The starting design was an antibody Fv directed at an alpha/beta hydrolase from Actinomycetes, possibly a single domain of the enzyme. It sat with its heavy chain across a loop and neighbouring strands of the target, and its light chain against a helix. The structures are models, and every effect on binding described here was computed rather than measured.

Target sequence: MSWDVYIMRVPQDVEEVEDIPGGWEPPSLGMVGEVREVLVEQLPGIVFDNDGRGEYDGPGFRIGIPLPGNDSEEVEMVALFVHGGGDAAGAALAVTEALGARAIETGNGGWLTAETAAEAFNAWQTYRDRVVRGDEVTDTTEST

Starting design: VH: EVQLVESGGGLVQPGGSLRLSCAASGFNILLFPIHWVRQAPGKGLEWVGWIFNLTNQTDYADSVKGRFTISADTSKNTAYLQMNSLRAEDTAVYYCARSANAILYWGQGTLVTVSS VL: DIQMTQSPSSLSASVGDRVTITCRASQDISDYLAWYQQKPGKAPKLLIYSADDLQSGVPSRFSGSGSGTDFTLTISSLQPEDFATYYCQQGISDPYTFGQGTKVEIK

Backbone model:
């Protein structure tokens, strides 16, 4: 199970993700090669495989980043698949800002912002830990 | 206001094909999963499949896998259900629904009748 | 796939009665449970989300409770317009799955 962050160029004046108009399609973030350079700068030590997929090992977390292998292909969305804990939310926010874009995170389904990133990731980690433990956790979890 | 309007239902013979449309408004179908759910006459709700356009992912119930295909045209904010090799047991009202935060928001449905 | 089991399959009750419908998940779904009301010829209508949160515009006689695997929908004082079939739905994992439904008939 991963915490997913989807990065796209969405206009800054859109207040809620649901306010993105029907029919809108994200403009390009740039070519794969340009996006990769941003990722290398923001995530020092990221490794790319032969298919172009990036993997970053951070303190207490890992981020998988699928990209096409062809540097000249245009990219409309960058997905971050985050596992673990630590300051993974800070890393995701830094990549989002460096791409000049906005991100949607799967924990709350809202915008990833400096104000909300740690809370959204912490909420997702709490949920993940309950699901990984299975049914017995629900019967023994504190109920208040 | 979130709205989904299904269309394209009708009477079709066994072995035939039919394409349903799900016109969405009030949200962008690129960013939310779209589900198809059906209800045979007098029966409960049965999940058919879904599409998440942002990641280009689809999945299908075993009962329809290989016969049904879900697609979308995000520039028209519209999803589709292509139904091939139709059987009498596919007779149902077909709903499209958007999910957000694990909650389904339903259209009004379109009836598909598969009969000789 | 997560199986959802509702009980009872049907019930008959009088106006003013307290009605309780239960839903059991085959594995832990935390609070990712929704309740829907469906009247004949209509699409399902959301009543309760996140196990116990009342959807806007839904009468306060409806309430939900539970977490994990065992969930309950309660109608505190049944009204004539509550004649319907009720479904639970888990939203924790793909595919989303539904209970088989509970038909509520007014005497």
């Amino acid at each position: 199970m991963s915490w997913d962050v989807y990065i796209m160029r969405v206009p800054q004046d859109v207040e809620e993700v649901e306010d993105i108009p029907g029919g809108w399609e994200p403009p390009s973030l740039g070519m794969v090669g340009e996006v990769r350079e941003v990722l290398v700068e923001q995530l020092p030590g990221i490794v790319f495989d032969n298919d172009g997929r990036g993997e970053y090992d951070g303190p207490g977390f890992r981020i998988g980043i699928p990209l096409p292998g062809n540097d000249s292909e245009e990219v409309e969305m960058v997905a971050l698949f985050v596992h673990g804990g630590g300051d993974a939310a800070g890393a995701a926010l830094a990549v989002t800002e460096a791409l000049g874009a906005r991100a949607i995170e799967t924990g709350n389904g809202g915008w990833l912002t400096a104000e909300t990133a740690a809370e959204a990731f912490n909420a997702w980690q709490t949920y993940r830990d309950r699901v990984v433990r299975g049914d017995e956790v629900t019967d023994t979890t504190e109920s208040t | 206001e979130v709205q989904l309007v299904e269309s394209g239902g009708g009477l079709v013979q066994p072995g035939g094909s039919l394409r349903l449309s799900c016109a969405a408004s009030g949200f962008n179908i690129l960013l939310f999963p779209i589900h198809w759910v059906r209800q045979a006459p007098g029966k409960g709700l049965e999940w058919v499949g879904w599409i998440f356009n942002l990641t280009n992912q689809t999945d299908y119930a075993d009962s329809v896998k290989g016969r049904f295909t879900i697609s979308a045209d995000t520039s028209k904010n519209t999803a589709y259900l292509q139904m091939n090799s139709l059987r009498a047991e596919d007779t149902a009202v077909y709903y499209c629904a958007r999910s957000a935060n694990a909650i389904l928001y339903w259209g009004q449905g379109t009836l598909v009748t598969v009969s000789s | 796939d997560i199986q959802m089991t509702q009980s009872p399959s049907s019930l008959s009750a009088s106006v003013g009665d307290r009605v309780t419908i239960t839903c059991r998940a085959s594995q832990d779904i935390s609070d990712y449970l929704a309740w829907y009301q469906q009247k004949p010829g209509k699409a399902p209508k959301l009543l309760i989300y996140s196990a116990d949160d009342l959807q806007s515009g839904v009468p306060s006689r409806f309430s939900g409770s539970g977490s994990g695997t065992d969930f309950t929908l309660t109608i505190s004082s049944l009204q004539p317009e509550d004649f319907a079939t009720y479904y639970c739905q888990q939203g924790i994992s793909d595919p989303y799955t539904f209970g088989q439904g509970t038909k509520v008939e007014i005497k």

Residues are numbered sequentially along each chain, not by an antibody convention. In CDR-H1, heavy-chain N28 lay along target I20, P21 and G22 and hydrogen-bonded to the backbone of P21 and W24. Heavy-chain L30, L31 and F32 covered target W24 and P26, M8 and I20, and V17 and E18, respectively. CDR-H2 gathered around target Y6, with heavy-chain L54 also reaching M8 and M77. Heavy-chain R98 formed a salt bridge with target E18, while light-chain Y32 and I92 rested on target Y127.

## Candidate 1: heavy-chain F27L and L54N

With heavy-chain F27L and L54N, the candidate ranked lower than the starting design. F27 had only grazed target E18, I20 and G22, whereas L54 had packed against Y6, M8 and M77. The variant could not be placed reliably on the target. A polar amide is a plausible misfit among an aromatic ring and methionines, but either substitution could have been responsible.

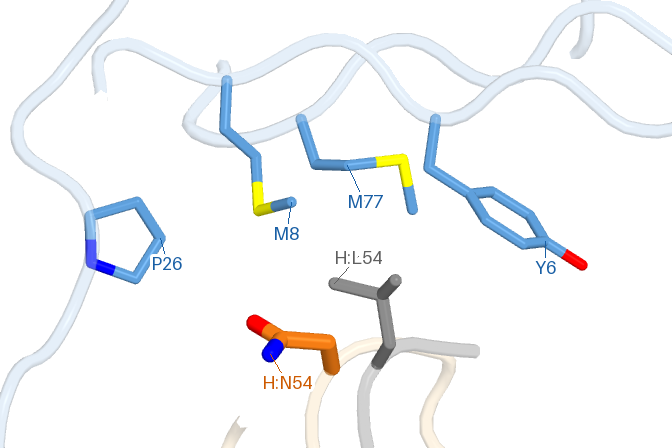
Heavy-chain L54N, overlaid on the earlier pose near target Y6, M8, P26 and M77, with the old side chain gray, the new one orange and target residues blue. Dashes in these pictures mark polar contacts in a single prediction; a bond that most other predictions lack is treated as absent in the text.

## Candidate 2: heavy-chain N28H and L54M

Pairing heavy-chain N28H with L54M lowered the ranking, and no dependable binding geometry emerged. Histidine is bulkier than the asparagine that had fitted along the target's I20–W24 loop. Methionine kept position 54 hydrophobic but made it longer and more flexible. Either might have disturbed the fit, and the starting design remained the parent sequence.

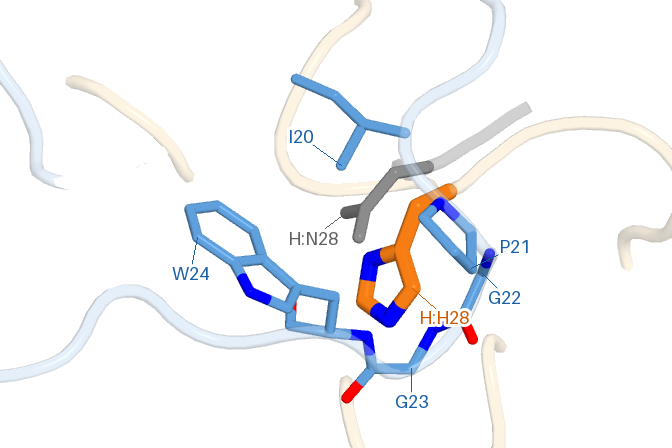
Heavy-chain N28H, overlaid on the earlier pose beside target I20, P21, G22, G23 and W24.

## Candidate 3: heavy-chain R98L and light-chain I92N

The candidate carrying heavy-chain R98L and light-chain I92N ranked lower. Leucine could not supply the charge that R98 had offered target E18, and asparagine replaced a hydrocarbon side chain that had lain against target Y127. Both losses seem unfavorable, but the model left the position of the antibody uncertain and did not distinguish them.

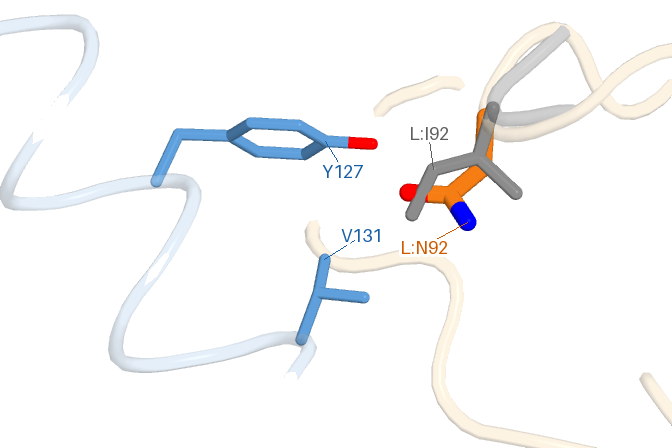
Light-chain I92N, overlaid on the earlier pose near target Y127 and V131.

## Candidate 4: light-chain S30Y

Light-chain S30Y ranked far higher and became the parent sequence. The small CDR-L1 serine had scarcely reached target Y127 and R130, but tyrosine packed against R130. Light-chain Y32 gained a hydrogen bond to the same arginine, and heavy-chain L31 picked up target V17, although light-chain I92 lost its packing on Y127. An aromatic ring offers a broad face to arginine's long chain and flat guanidinium group, which probably made use of surface that serine had left uncovered.

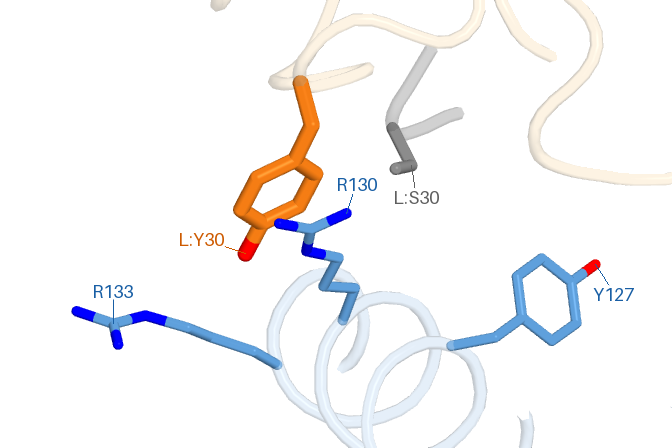
Light-chain S30Y beside target Y127, R130 and R133.

## Candidate 5: heavy-chain L54I

On its own, heavy-chain L54I ranked far lower than the parent sequence. Leucine had spanned target Y6, M8 and M77, while isoleucine held only M77. Heavy-chain L31 and F32 also came away from target V17. Moving the branch closer to the backbone apparently spoiled the fit in this setting, even though size and hydrophobicity were preserved.

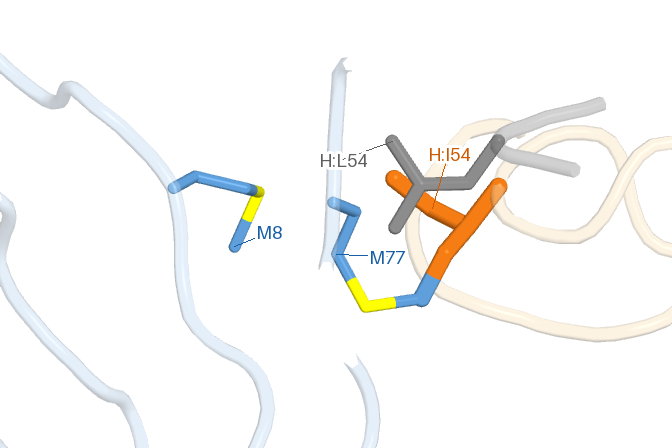
Heavy-chain L54I near target M8 and M77, with the earlier binder overlaid on the new pose.

## Candidate 6: heavy-chain L30Y and light-chain D31W

A much lower ranking followed heavy-chain L30Y combined with light-chain D31W. L30 had rested on target P26, and D31 had lain at the fringe of target R130. With large rings at both sites, the model found no convincing placement. Crowding is possible, as is the loss of a negative charge near the arginine, but neither was established.

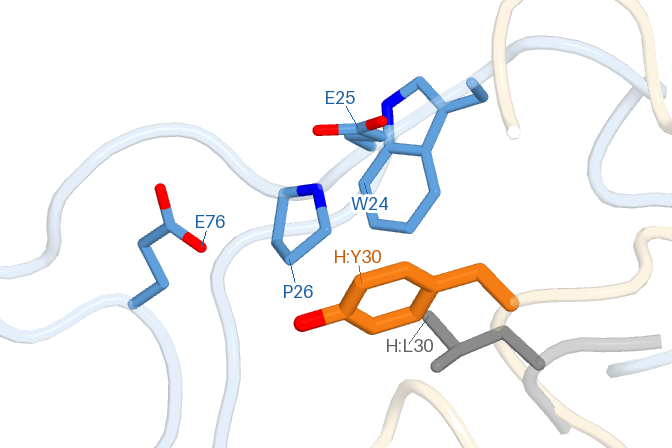
Heavy-chain L30Y near target W24, E25, P26 and E76.

## Candidate 7: light-chain Y30W

Enlarging the ring through light-chain Y30W sent the candidate far below the parent sequence. Tryptophan touched more of the target, adding T126 and Y127 to R130, and light-chain I92 returned to Y127. However, light-chain Y32 lost both its packing on Y127 and its hydrogen bond to R130. The indole seems to have gained its contacts at the expense of a well-placed neighbour.

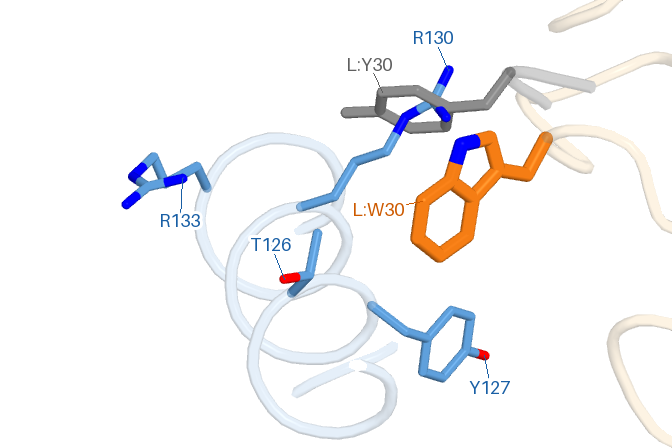
Light-chain Y30W among target T126, Y127, R130 and R133.

## Candidate 8: heavy-chain L54I and A100K

Heavy-chain L54I together with A100K ranked higher, and both substitutions were carried forward. In CDR-H3, A100 had made no lasting contact. Lysine packed against target E18 and formed a salt bridge with it, while heavy-chain R98 lost its own. I54 lay against target Y6 and M77, without leucine's contact to M8.

Because L54I alone had fared badly in the same parent sequence, the comparison credits the recovery to A100K. Lysine may have been better placed than R98 to meet the glutamate, offering both charge and a chain to lie against it.

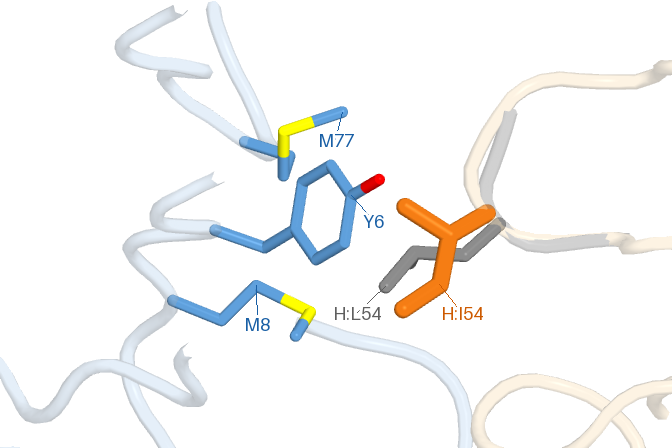
Heavy-chain L54I beside target Y6, M8 and M77.

## Candidate 9: heavy-chain L31V and T55A

The ranking rose with heavy-chain L31V and T55A, making this candidate the parent sequence. Valine kept leucine's contacts with target V17, I20 and I104, whereas alanine only brushed Y6, where threonine had packed. Heavy-chain I54 gained target M8. Elsewhere in the heavy chain, L30 left target W24, F52 left Y6, and the backbone of S75 lost a hydrogen bond to E25. Smaller side chains may have let the loops settle more comfortably, but the contacts do not clearly explain the gain or assign it to either substitution.

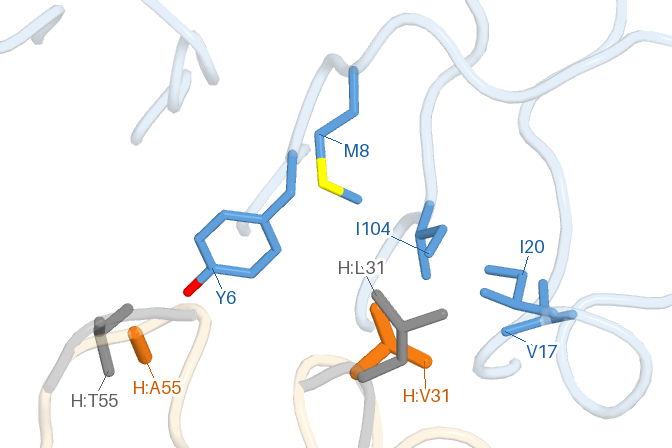
Heavy-chain L31V and T55A with target Y6, M8, V17, I20 and I104.

## Candidate 10: heavy-chain F52H and light-chain Y30R

Combining heavy-chain F52H with light-chain Y30R gave a far lower ranking. Neither phenylalanine nor histidine at position 52 contacted the target consistently. The new arginine hardly met target R130, against which tyrosine had packed. The antibody shifted, and the backbone of light-chain I92 lost a hydrogen bond to target Y127, while heavy-chain S75 recovered its bond to E25. Repulsion between the arginines is a reasonable inference, though F52H may have contributed by altering its own loop.

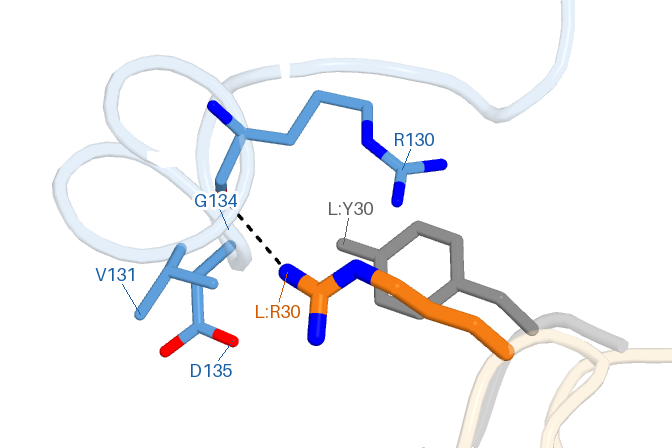
Light-chain Y30R near target R130, V131, G134 and D135, with the earlier binder overlaid on the new pose.

## Candidate 11: heavy-chain N28S

Heavy-chain N28S left the ranking essentially unchanged and was not retained. Serine kept contact with target I20 but gave up the packing on P21 and G22 and the hydrogen bonds to the loop backbone. Heavy-chain L30 moved from target P26 to W24. Those hydrogen bonds apparently added little net benefit, perhaps because water can satisfy an exposed backbone equally well.

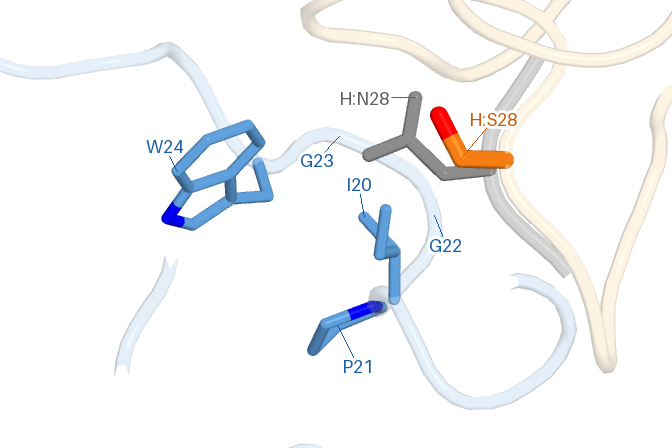
Heavy-chain N28S along target I20, P21, G22, G23 and W24.

## Candidate 12: heavy-chain I54Y and N101V

With heavy-chain I54Y and N101V, the candidate ranked far lower. Tyrosine kept target Y6 but exchanged M8 for M77. Valine packed on target N108, where asparagine had only skimmed N108 and G109, and heavy-chain S75 regained its backbone hydrogen bond to E25. These contacts give no obvious reason for so large a fall. The ring may have been too bulky, or valine poorly suited to a polar loop.

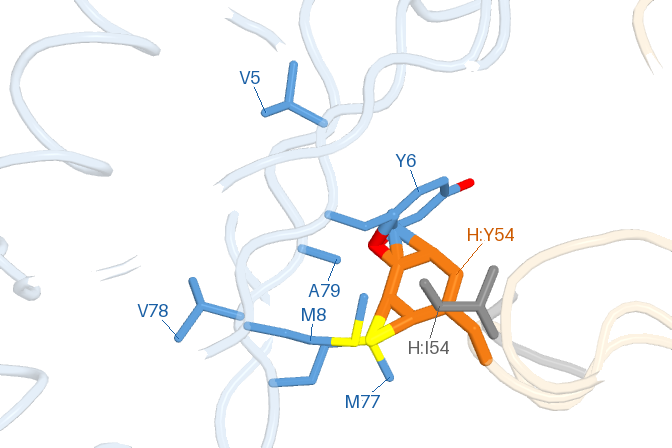
Heavy-chain I54Y near target Y6, M8 and M77.

## Candidate 13: heavy-chain F27W and L30V

Heavy-chain F27W with L30V also ranked well down, a large drop from the parent sequence. Tryptophan remained as marginal to target E18, I20 and G22 as phenylalanine had been, and the shorter valine lost target P26. Heavy-chain V31 left target I20, and framework T74 lost its hydrogen bond to E25. New contacts from heavy-chain I54 to M77 and light-chain I92 to V131 did not compensate. One or both substitutions probably unsettled CDR-H1.

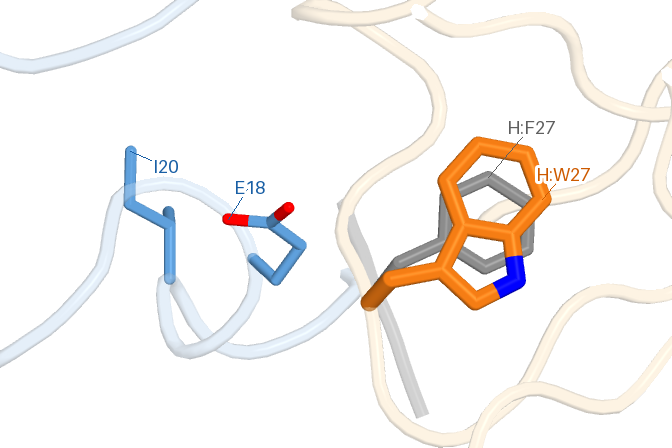
Heavy-chain F27W beside target E18 and I20.

## Candidate 14: heavy-chain L30N and K100G

The candidate with heavy-chain L30N and K100G ranked far lower and adopted a different pose. Asparagine abandoned target P26 and only skirted I20, P21 and G22. Glycine lost both the packing and the salt bridge at target E18, lying loosely near S2 instead. Removing a hydrophobic contact and a charged anchor together probably freed the antibody to move, though their separate costs are unknown.

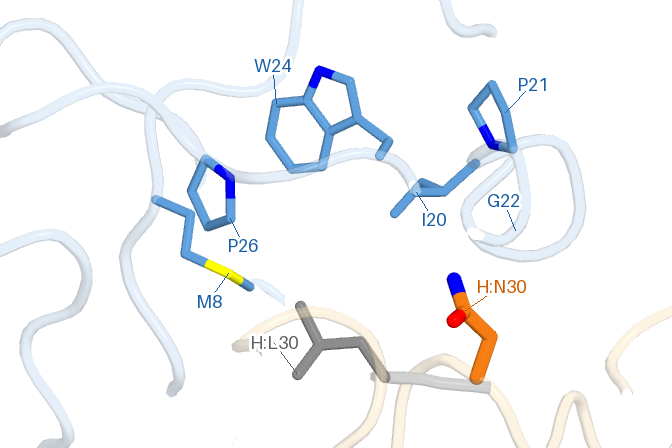
Heavy-chain L30N near target M8, I20, P21, G22, W24 and P26.

## The resulting design

The best design overall was candidate 9, which carried light-chain S30Y and heavy-chain L31V, L54I, T55A and A100K. It ranked far higher than the starting design, and its interface was predicted with confidence.

Final design: VH: EVQLVESGGGLVQPGGSLRLSCAASGFNILVFPIHWVRQAPGKGLEWVGWIFNIANQTDYADSVKGRFTISADTSKNTAYLQMNSLRAEDTAVYYCARSKNAILYWGQGTLVTVSS VL: DIQMTQSPSSLSASVGDRVTITCRASQDIYDYLAWYQQKPGKAPKLLIYSADDLQSGVPSRFSGSGSGTDFTLTISSLQPEDFATYYCQQGISDPYTFGQGTKVEIK

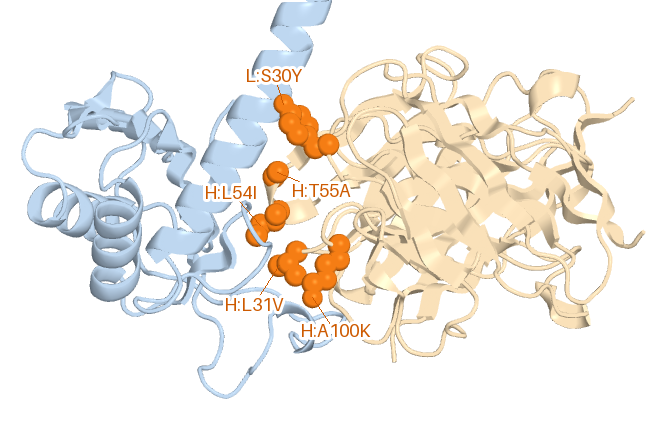
The final complex, with the target pale blue, the binder pale orange and side chains that differ from the start as orange spheres.

## What the target wants from a binder

The predictions favored tyrosines at light-chain 30 and 32 around target R130 and Y127, and a positive side chain that reaches target E18, supplied by heavy-chain K100. They also favored compact hydrophobic residues in the heavy chain: V31 against target V17, I20 and I104, L30 against P26, and leucine or isoleucine at 54 against Y6 and M8, with isoleucine succeeding only alongside K100. Heavy-chain F32 covered target V17 and E18 throughout the best design's modelled interface, while position 28 accepted either asparagine or serine.

The clearest thing to avoid was tryptophan at light-chain 30. Evidence from paired substitutions also argued, less firmly, against positive charge facing target R130, against leaving E18 without a partner, and against polar or bulky aromatic residues at heavy-chain 30 and 54. Extra contact was no guarantee of better predicted binding, particularly when it displaced a neighbour that already fitted.